Mutating a minibinder against a type III secretion protein

The target was a type III secretion protein from Enterobacterales, or possibly one domain of it: MKLPDSLAALESVHVVKMRSDRLILDVAEQRAWCSCFPQGVCIAMDTGLTVSDVDWLQRVCLWFASVPTCVNDSLLVESERLFLLRLNRTTFSTQEWEASLSKQQDIADWLIRFGEKSGLLLHPHSGA

The starting design was an 84-residue minibinder: MEKYLFPLGGEVLIEVDAEEVSSAEDLAEKVKEKAKEEGYTIEFLYVEKVVIDDKKNYVFIGNVEKDGEKQLFLFVKVKSKLLN

In silico complex, binder last:
Amino acid sequence: MKLPDSLAALESVHVVKMRSDRLILDVAEQRAWCSCFPQGVCIAMDTGLTVSDVDWLQRVCLWFASVPTCVNDSLLVESERLFLLRLNRTTFSTQEWEASLSKQQDIADWLIRFGEKSGLLLHPHSGA
Amino acid sequence: MEKYLFPLGGEVLIEVDAEEVSSAEDLAEKVKEKAKEEGYTIEFLYVEKVVIDDKKNYVFIGNVEKDGEKQLFLFVKVKSKLLN
């Protein structure tokens, strides 16, 4: 699996390693991974949030559903970590990739802040 | 033209034509059937249609298993423009 050339051209994007059918990335020092599909390129950003409670996840999901800029976005819990997934066009230019990744990071920040406001931030990402 | 896209574990993308969906439960069943074809078993814990700012959203929370490995996932779907 190989990154689209337009995505690989960004200086903020570094491939860390390949695992299974995904590429592990650092995007502006934020851990992520990439999966490529015929329908688009999925970027999954590690939010640093740990999910321990389905009721909490339900409230986060309802808030996330209310955000109008989250078209083609979804959430995934894997190994108790919350990832923000975004599907991107395979034909994005480098500028479109930069804008999309920046927005994805902004949305991840909103998820963290939502958890703090509602008292749901239980296991912040420590950076370790 | 409109499609719902379900990224399962980030490694499989399930596609359902929006015009074929009559309810949140119908979409959930279609996703389960298509996921099974890819070797995934889904147990939905929560399925709801939510209307926010005149936009229809679907919220799904479920357990996904493949090869004994378990994940929780969420799908929030508004109309998608990632059509080829």
């Amino acid at each position: 699996m190989k990154l689209p050339d337009s995505l690989a051209a960004l200086e903020s994007v570094h491939v860390v390693k390949m695992r299974s059918d995904r590429l592990i990335l650092d995007v502006a020092e934020q851990r992520a991974w990439c999966s490529c599909f015929p329908q688009g390129v999925c970027i999954a950003m590690d939010t640093g949030l740990t999910v321990s409670d389905v009721d909490w996840l339900q409230r986060v999901c309802l808030w996330f559903a209310s955000v109008p800029t989250c078209v083609n976005d979804s959430l995934l819990v894997e190994s108790e970590r919350l990832f923000l997934l975004r599907l991107n066009r395979t034909t994005f230019s480098t500028q479109e990739w930069e804008a999309s990744l920046s927005k994805q990071q902004d949305i991840a920040d909103w998820l963290i802040r939502f958890g703090e406001k509602s008292g749901l931030l239980l296991h912040p990402h420590s950076g370790a | 033209m409109e499609k719902y896209l379900f990224p399962l574990g980030g490694e499989v993308l399930i596609e359902v034509d929006a015009e074929e969906v009559s309810s949140a439960e119908d979409l959930a069943e279609k996703v389960k059937e298509k996921a099974k074809e890819e070797g995934y078993t889904i147990e939905f814990l929560y399925v709801e249609k939510v209307v926010i700012d005149d936009k229809k959203n679907y919220v799904f929370i479920g357990n996904v298993e493949k090869d004994g490995e378990k994940q929780l996932f969420l799908f929030v779907k508004v109309k998608s423009k990632l059509l080829n």

The site combined target strands bearing Arg22, Phe37, Leu75, Val77 and Leu87, nearby loops with Gln39 and Val71, and a helical surface with Leu57, Cys61, Phe64 and Ala65. The binder approached it mainly through strands of its own.

All structures and binding outcomes here were computed, not measured. Each variant was made from the running best and compared with it. Residues below belong to the binder unless assigned to the target.

Variant 1. Threonine in place of Leu5 and glutamate in place of Leu82 left computed binding about the same. Both leucines had rested against target Leu87, and Leu82 also against target Asn88 and Arg89. Thr5 only grazed that leucine and Glu82 had no lasting contact, so some of this packing seemed dispensable. The starting design remained the running best.

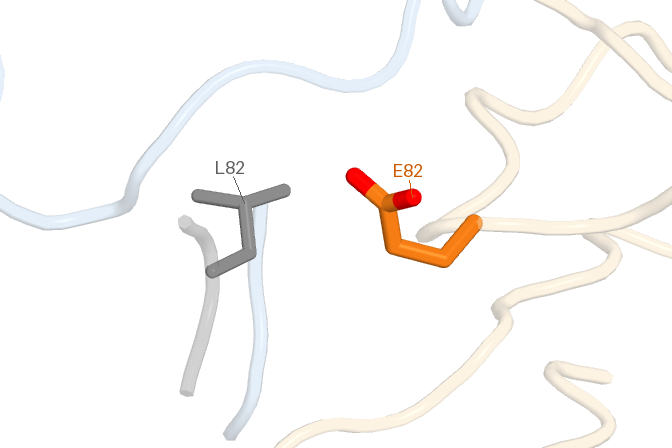
Glutamate in place of Leu82, with the old binder overlaid on the new pose; old side chains are gray, new ones orange and target residues blue, though none is near enough to appear here. These views use one predicted model apiece and draw its polar contacts as dashes; the description keeps to bonds found in a majority of the models.

Variant 2. With proline in place of Phe73 and tyrosine in place of Leu74, predicted binding hardly moved. Leu74 had touched target Cys61 and Leu75 and formed a backbone hydrogen bond with the latter. Tyr74 lay against target Leu76 instead, and Pro73 against target Val77, which lost its backbone bond to binder Leu72. Proline often disrupts strand pairing, and the contacts did not explain why these losses cost so little. Neither mutation was kept.

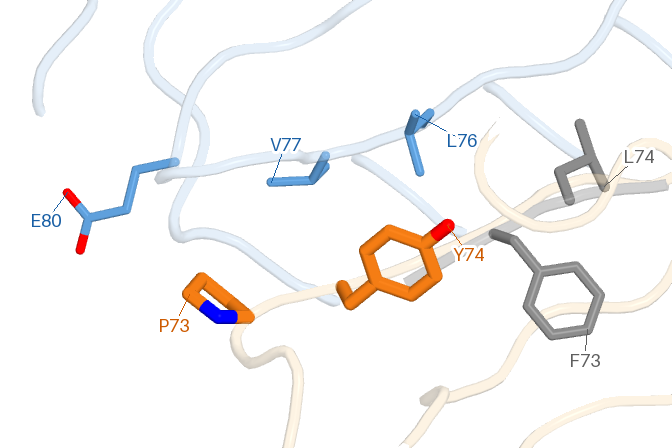
Proline in place of Phe73 and tyrosine in place of Leu74, near target Leu76, Val77 and Glu80, with the old binder overlaid on the new pose.

Variant 3. Serine in place of Pro7 and alanine in place of Leu13 were predicted to impair binding severely. Pro7 had contacted target Leu85, while Leu13 had nestled among target Phe37, Gln39 and Leu87. The variant could not be placed reliably on the target. Loss of nonpolar surface was a plausible cause, at either position or both.

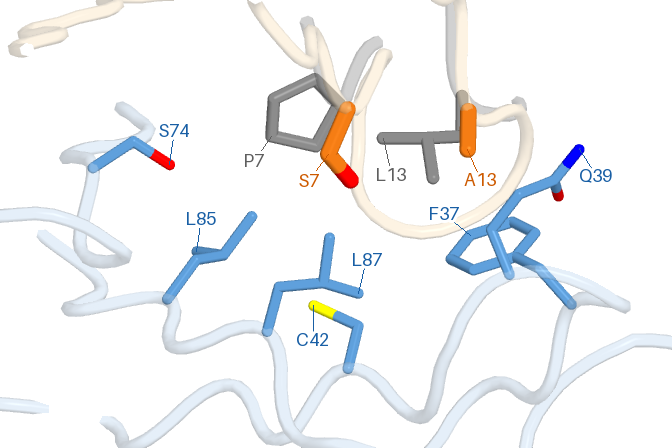
Serine in place of Pro7 and alanine in place of Leu13, with target Phe37, Gln39, Leu85 and Leu87.

Variant 4. With serine in place of both Val50 and Ile52, computed binding went down. Val50 had brushed target Leu62, and Ile52 had covered target Ala65 and Ser66. Neither serine held a contact, suggesting that small polar side chains suited this helical surface poorly.

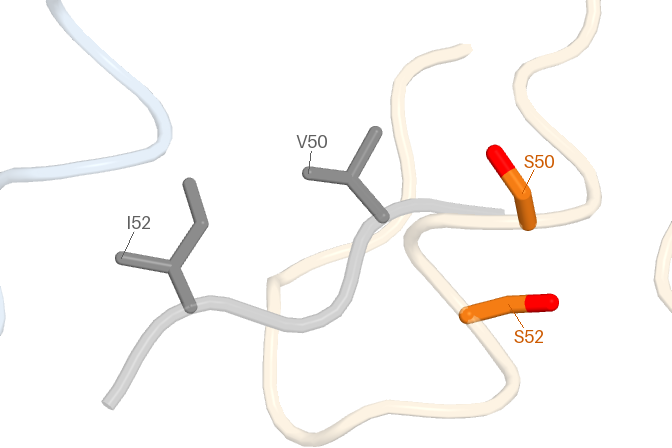
Serine in place of both Val50 and Ile52, with the old binder overlaid on the new pose.

Variant 5. Glutamine in place of Glu11 and lysine in place of Glu15 sent computed binding sharply down. Glu11 had formed a salt bridge with target Arg22, and Glu15 had lightly touched target Gln39. No dependable complex emerged. Neutral glutamine cannot preserve a salt bridge, but the charge reversal at position 15 may have mattered as much.

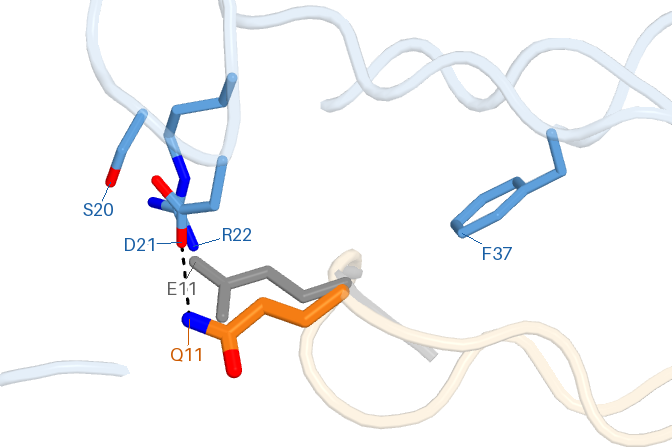
Glutamine in place of Glu11, with target Ser20, Asp21, Arg22 and Phe37.

Variant 6. Tryptophan in place of Tyr46 and valine in place of Leu82 made little difference to predicted binding and were not retained. Trp46 kept the tyrosine's contact with target Gln58 and also reached target Leu62. Val82 lost the leucine's contacts, while binder Leu83 settled against target Leu87, perhaps compensating.

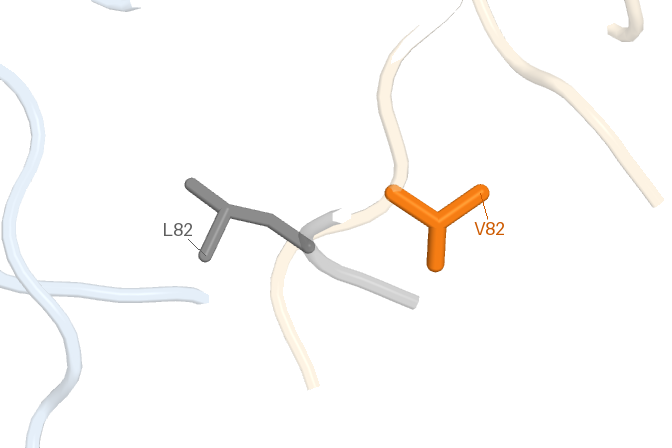
Valine in place of Leu82, with the old binder overlaid on the new pose.

Variant 7. Leucine in place of Tyr46 and alanine in place of Gly62 were predicted to improve binding, and this variant became the running best. Position 46 gave up its contact with target Gln58, and position 62 had no stable contact before or after, so the interface did not explain the gain. Alanine may have steadied its strand by restricting the backbone, but neither mutation was tested alone.

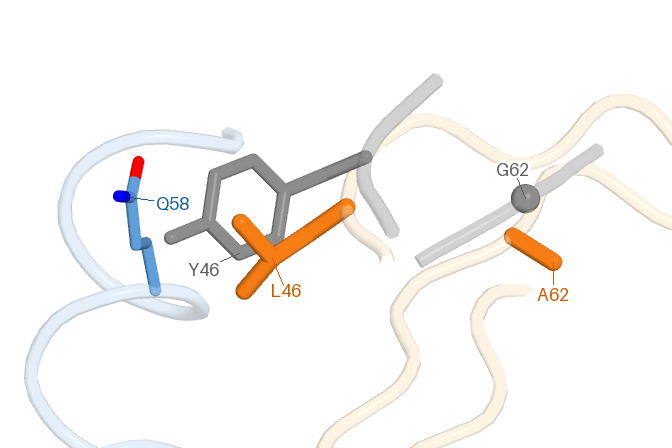
Leucine in place of Tyr46 and alanine in place of Gly62, with target Gln58.

Variant 8. With glycine in place of Leu5 and serine in place of Lys70, computed binding fell steeply. Position 70 made no persistent target contact in either form, whereas Gly5 lost the packing against target Leu87. Since threonine had been tolerated with little of that packing, glycine may also have loosened the binder's first strand.

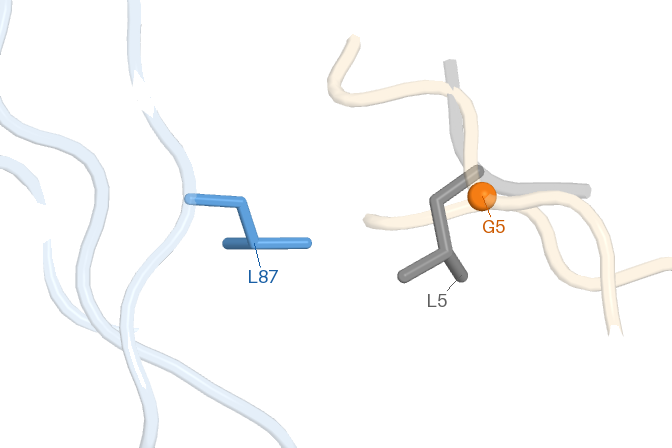
Glycine in place of Leu5, with target Leu87.

Variant 9. Glutamine in place of Leu13 and phenylalanine in place of Lys79 brought a large drop in predicted binding. Lys79 had no regular partner on the target, but Leu13 had lain against target Phe37, Gln39 and Leu87. The new arrangement was too uncertain to interpret. A polar amide probably suited that largely nonpolar patch badly, although Phe79 could have contributed.

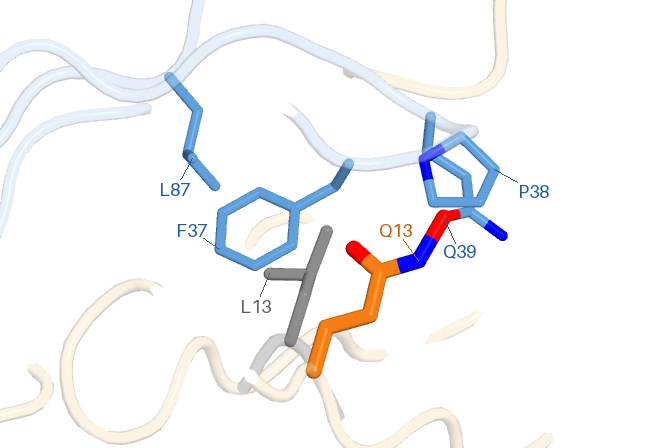
Glutamine in place of Leu13, with target Phe37, Pro38, Gln39 and Leu87.

Variant 10. Leucine in place of Pro7 and methionine in place of Asn57 were predicted to impair binding greatly. In the running best, Pro7 had only skimmed target Ser74 and Leu85, while Leu7 pressed against target Phe37, Cys42 and Leu85. Position 57 grazed target Ala65 in both forms. The added packing did not explain the decline; proline's constraint on the backbone may have been worth more.

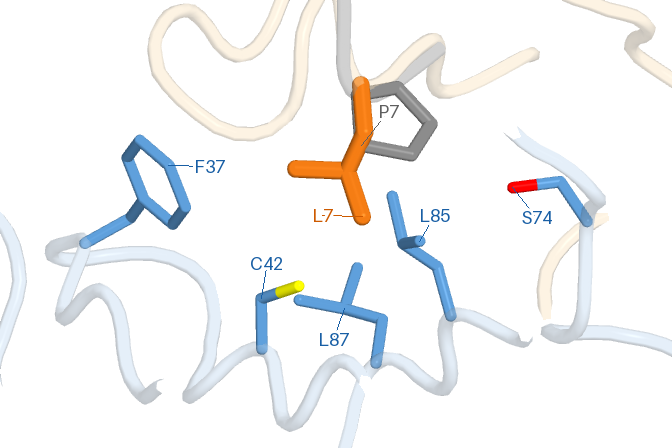
Leucine in place of Pro7, with target Phe37, Cys42, Ser74, Leu85 and Leu87.

Variant 11. With lysine in place of Glu15 and asparagine in place of Ser80, computed binding went far down. In the running best, Glu15 had leaned on target Gln39 and hydrogen-bonded to it, while Ser80 had no firm contact. No trustworthy bound structure resulted. Both variants carrying Lys15 fared this way, hinting that glutamate's charge or its ability to accept a hydrogen bond mattered.

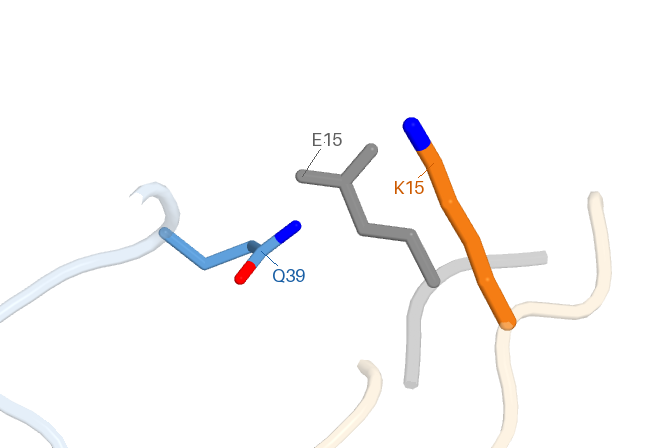
Lysine in place of Glu15, with target Gln39.

Variant 12. Valine in place of Leu13 and lysine in place of Leu72 lowered computed binding. The shorter Val13 retained target Phe37 and Gln39 but no longer reached target Leu87. Where Leu72 had only brushed target Leu76 and Val77, Lys72 packed against the valine and made a backbone hydrogen bond with it. Binder Leu46 and Ile52 also gained contacts, so the shortening at position 13 seemed the likelier cause.

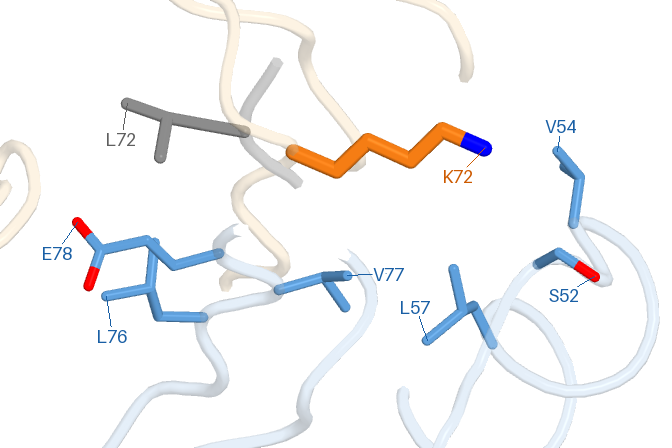
Lysine in place of Leu72, with target Leu57, Leu76, Val77 and Glu78.

Variant 13. Valine in place of Lys77 and tyrosine in place of Lys81 were predicted to impair binding. Neither position engaged the target consistently before or after, and binder Ile52 gained packing against target Ala65. The contacts left this outcome unexplained.

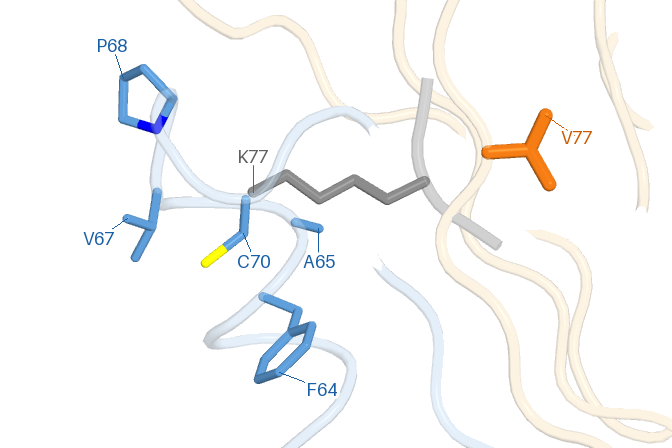
Valine in place of Lys77, with target Phe64, Ala65, Val67, Pro68 and Cys70.

Variant 14. With valine in place of Leu74 and glutamate in place of Leu82, computed binding stayed roughly level, and the running best stood. Leu74 had made only glancing contacts, whereas Val74 met target Leu57, Cys61 and Leu75 and bonded to the backbone of the last. Glu82 exchanged packing against target Leu87, Asn88 and Arg89 for a faint touch on target Asn72. Gain and loss may have cancelled, or both may have been minor.

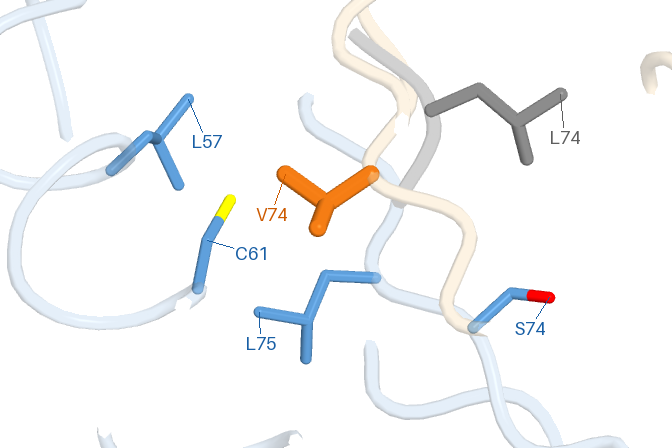
Valine in place of Leu74, with target Leu57, Cys61, Ser74 and Leu75.

Variant 15. With arginine in place of both Lys79 and Leu82, computed binding went up, giving a new running best. Arg79 rested on target Val71, where lysine had held no contact, while Arg82 gave up the leucine's packing. Binder Phe73, Leu74 and Phe75 gained packing against target Cys61, Leu76 and Ala65, respectively. Meanwhile, Gly9 lost its hydrogen bond to target Arg22, and Glu15 its packing against target Gln39. Better seating of the strand carrying the two phenylalanines may explain the gain, though neither arginine could be credited alone.

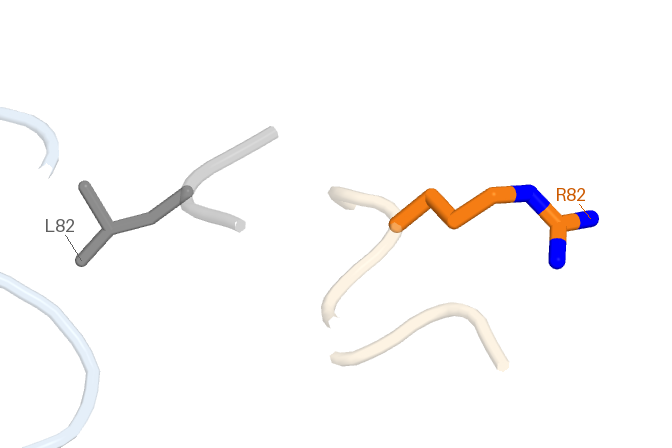
Arginine in place of Leu82, with the old binder overlaid on the new pose.

Variant 16. Alanine in place of Leu13 and leucine in place of Val78 reduced predicted binding drastically. Ala13 still touched target Phe37 and made a backbone hydrogen bond to target Gln39, but lost target Leu87. Binder Leu83 also came away from target Gln39, while position 78 remained marginal. This again suggested a need for leucine's reach at position 13.

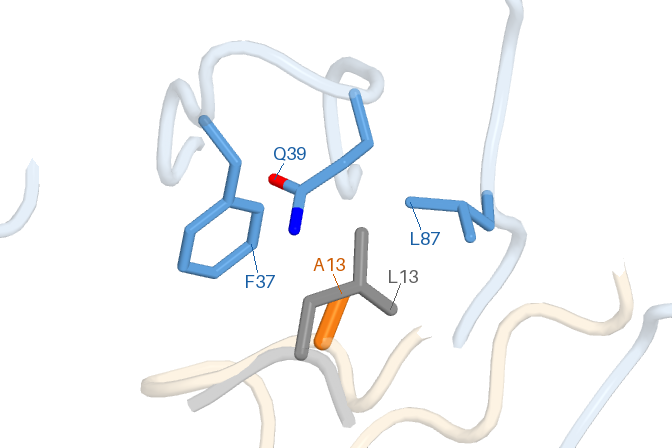
Alanine in place of Leu13, with target Phe37, Gln39 and Leu87.

Variant 17. Proline in place of Leu5 and methionine in place of Leu74 were predicted to impair binding heavily. Leu5 had contacted target Gln39 and Leu87, and Leu74 target Leu76; the variant had no reliable bound position. Because position 74 had accepted tyrosine and valine in earlier designs, suspicion fell on proline, which lacks the backbone amide hydrogen used in strand pairing.

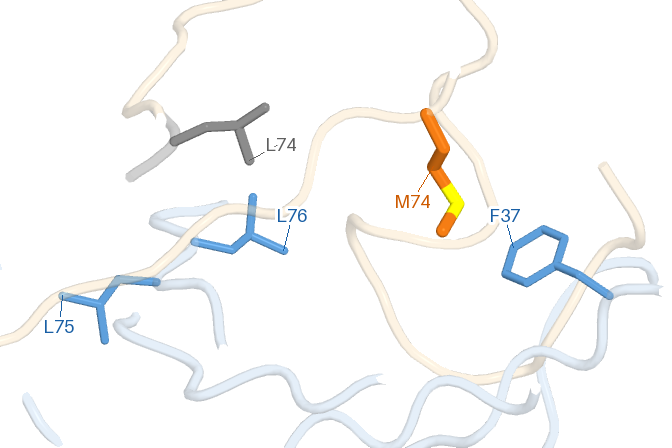
Methionine in place of Leu74, near target Phe37, Leu75 and Leu76, with the variant overlaid on the earlier design's pose.

Variant 18. With serine in place of Leu5 and threonine in place of Arg79, computed binding went down a long way. Thr79 preserved the contact with target Val71, but Ser5 lost target Gln39 and scarcely reached target Leu87. Binder Lys77 and Leu83 also lost packing against target Val71 and Gln39, respectively. Serine is smaller and less suited to strands than the tolerated threonine, which may have mattered at position 5, although removing Arg79 could also have been costly.

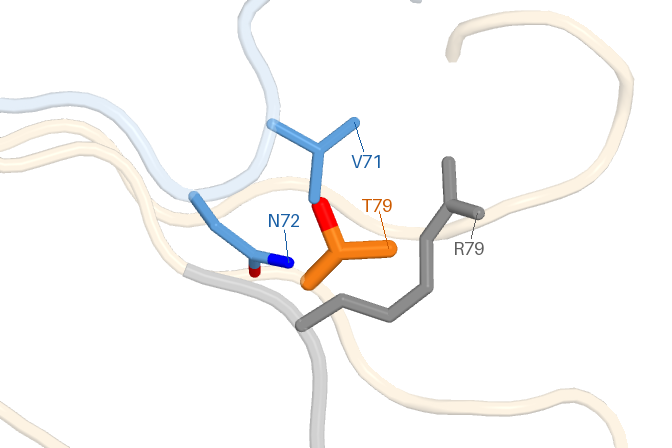
Threonine in place of Arg79, with target Val71 and Asn72.

The overall best was variant 15, carrying Leu46, Ala62, Arg79 and Arg82. It was predicted to bind far better than the starting design, and its interface was modelled with confidence.

Its sequence was: MEKYLFPLGGEVLIEVDAEEVSSAEDLAEKVKEKAKEEGYTIEFLLVEKVVIDDKKNYVFIANVEKDGEKQLFLFVKVRSKRLN

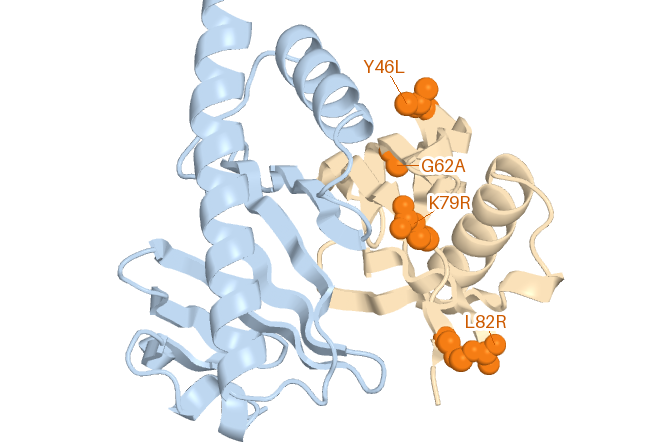
The whole final complex, with the target pale blue, the binder pale orange and side chains that differ from the start as orange spheres.

The predictions favored a leucine-sized nonpolar side chain at position 13, spanning target Phe37, Gln39 and Leu87, and a strand-compatible residue such as leucine at position 5. They also favored keeping Pro7, nonpolar residues at positions 50 and 52, Glu11 opposite target Arg22, and Glu15 opposite target Gln39. In the final model, aromatic Phe73 and Phe75 covered the target's helical surface and made the backbone bonds to target Val77 and Leu75 that Leu72 and Leu74 had made at the start. Lys77 hydrogen-bonded to the backbone of target Phe64, Ala65 and Val67.

Predicted gains came from Leu46 with Ala62 and from Arg79 with Arg82, although only Arg79 held a direct contact. Since mutations always came in pairs, preferences at single positions remained inferences. With that caution, the predictions argued against small or polar residues at position 13, glycine, proline or serine at position 5, serines at positions 50 and 52, and lysine at position 15.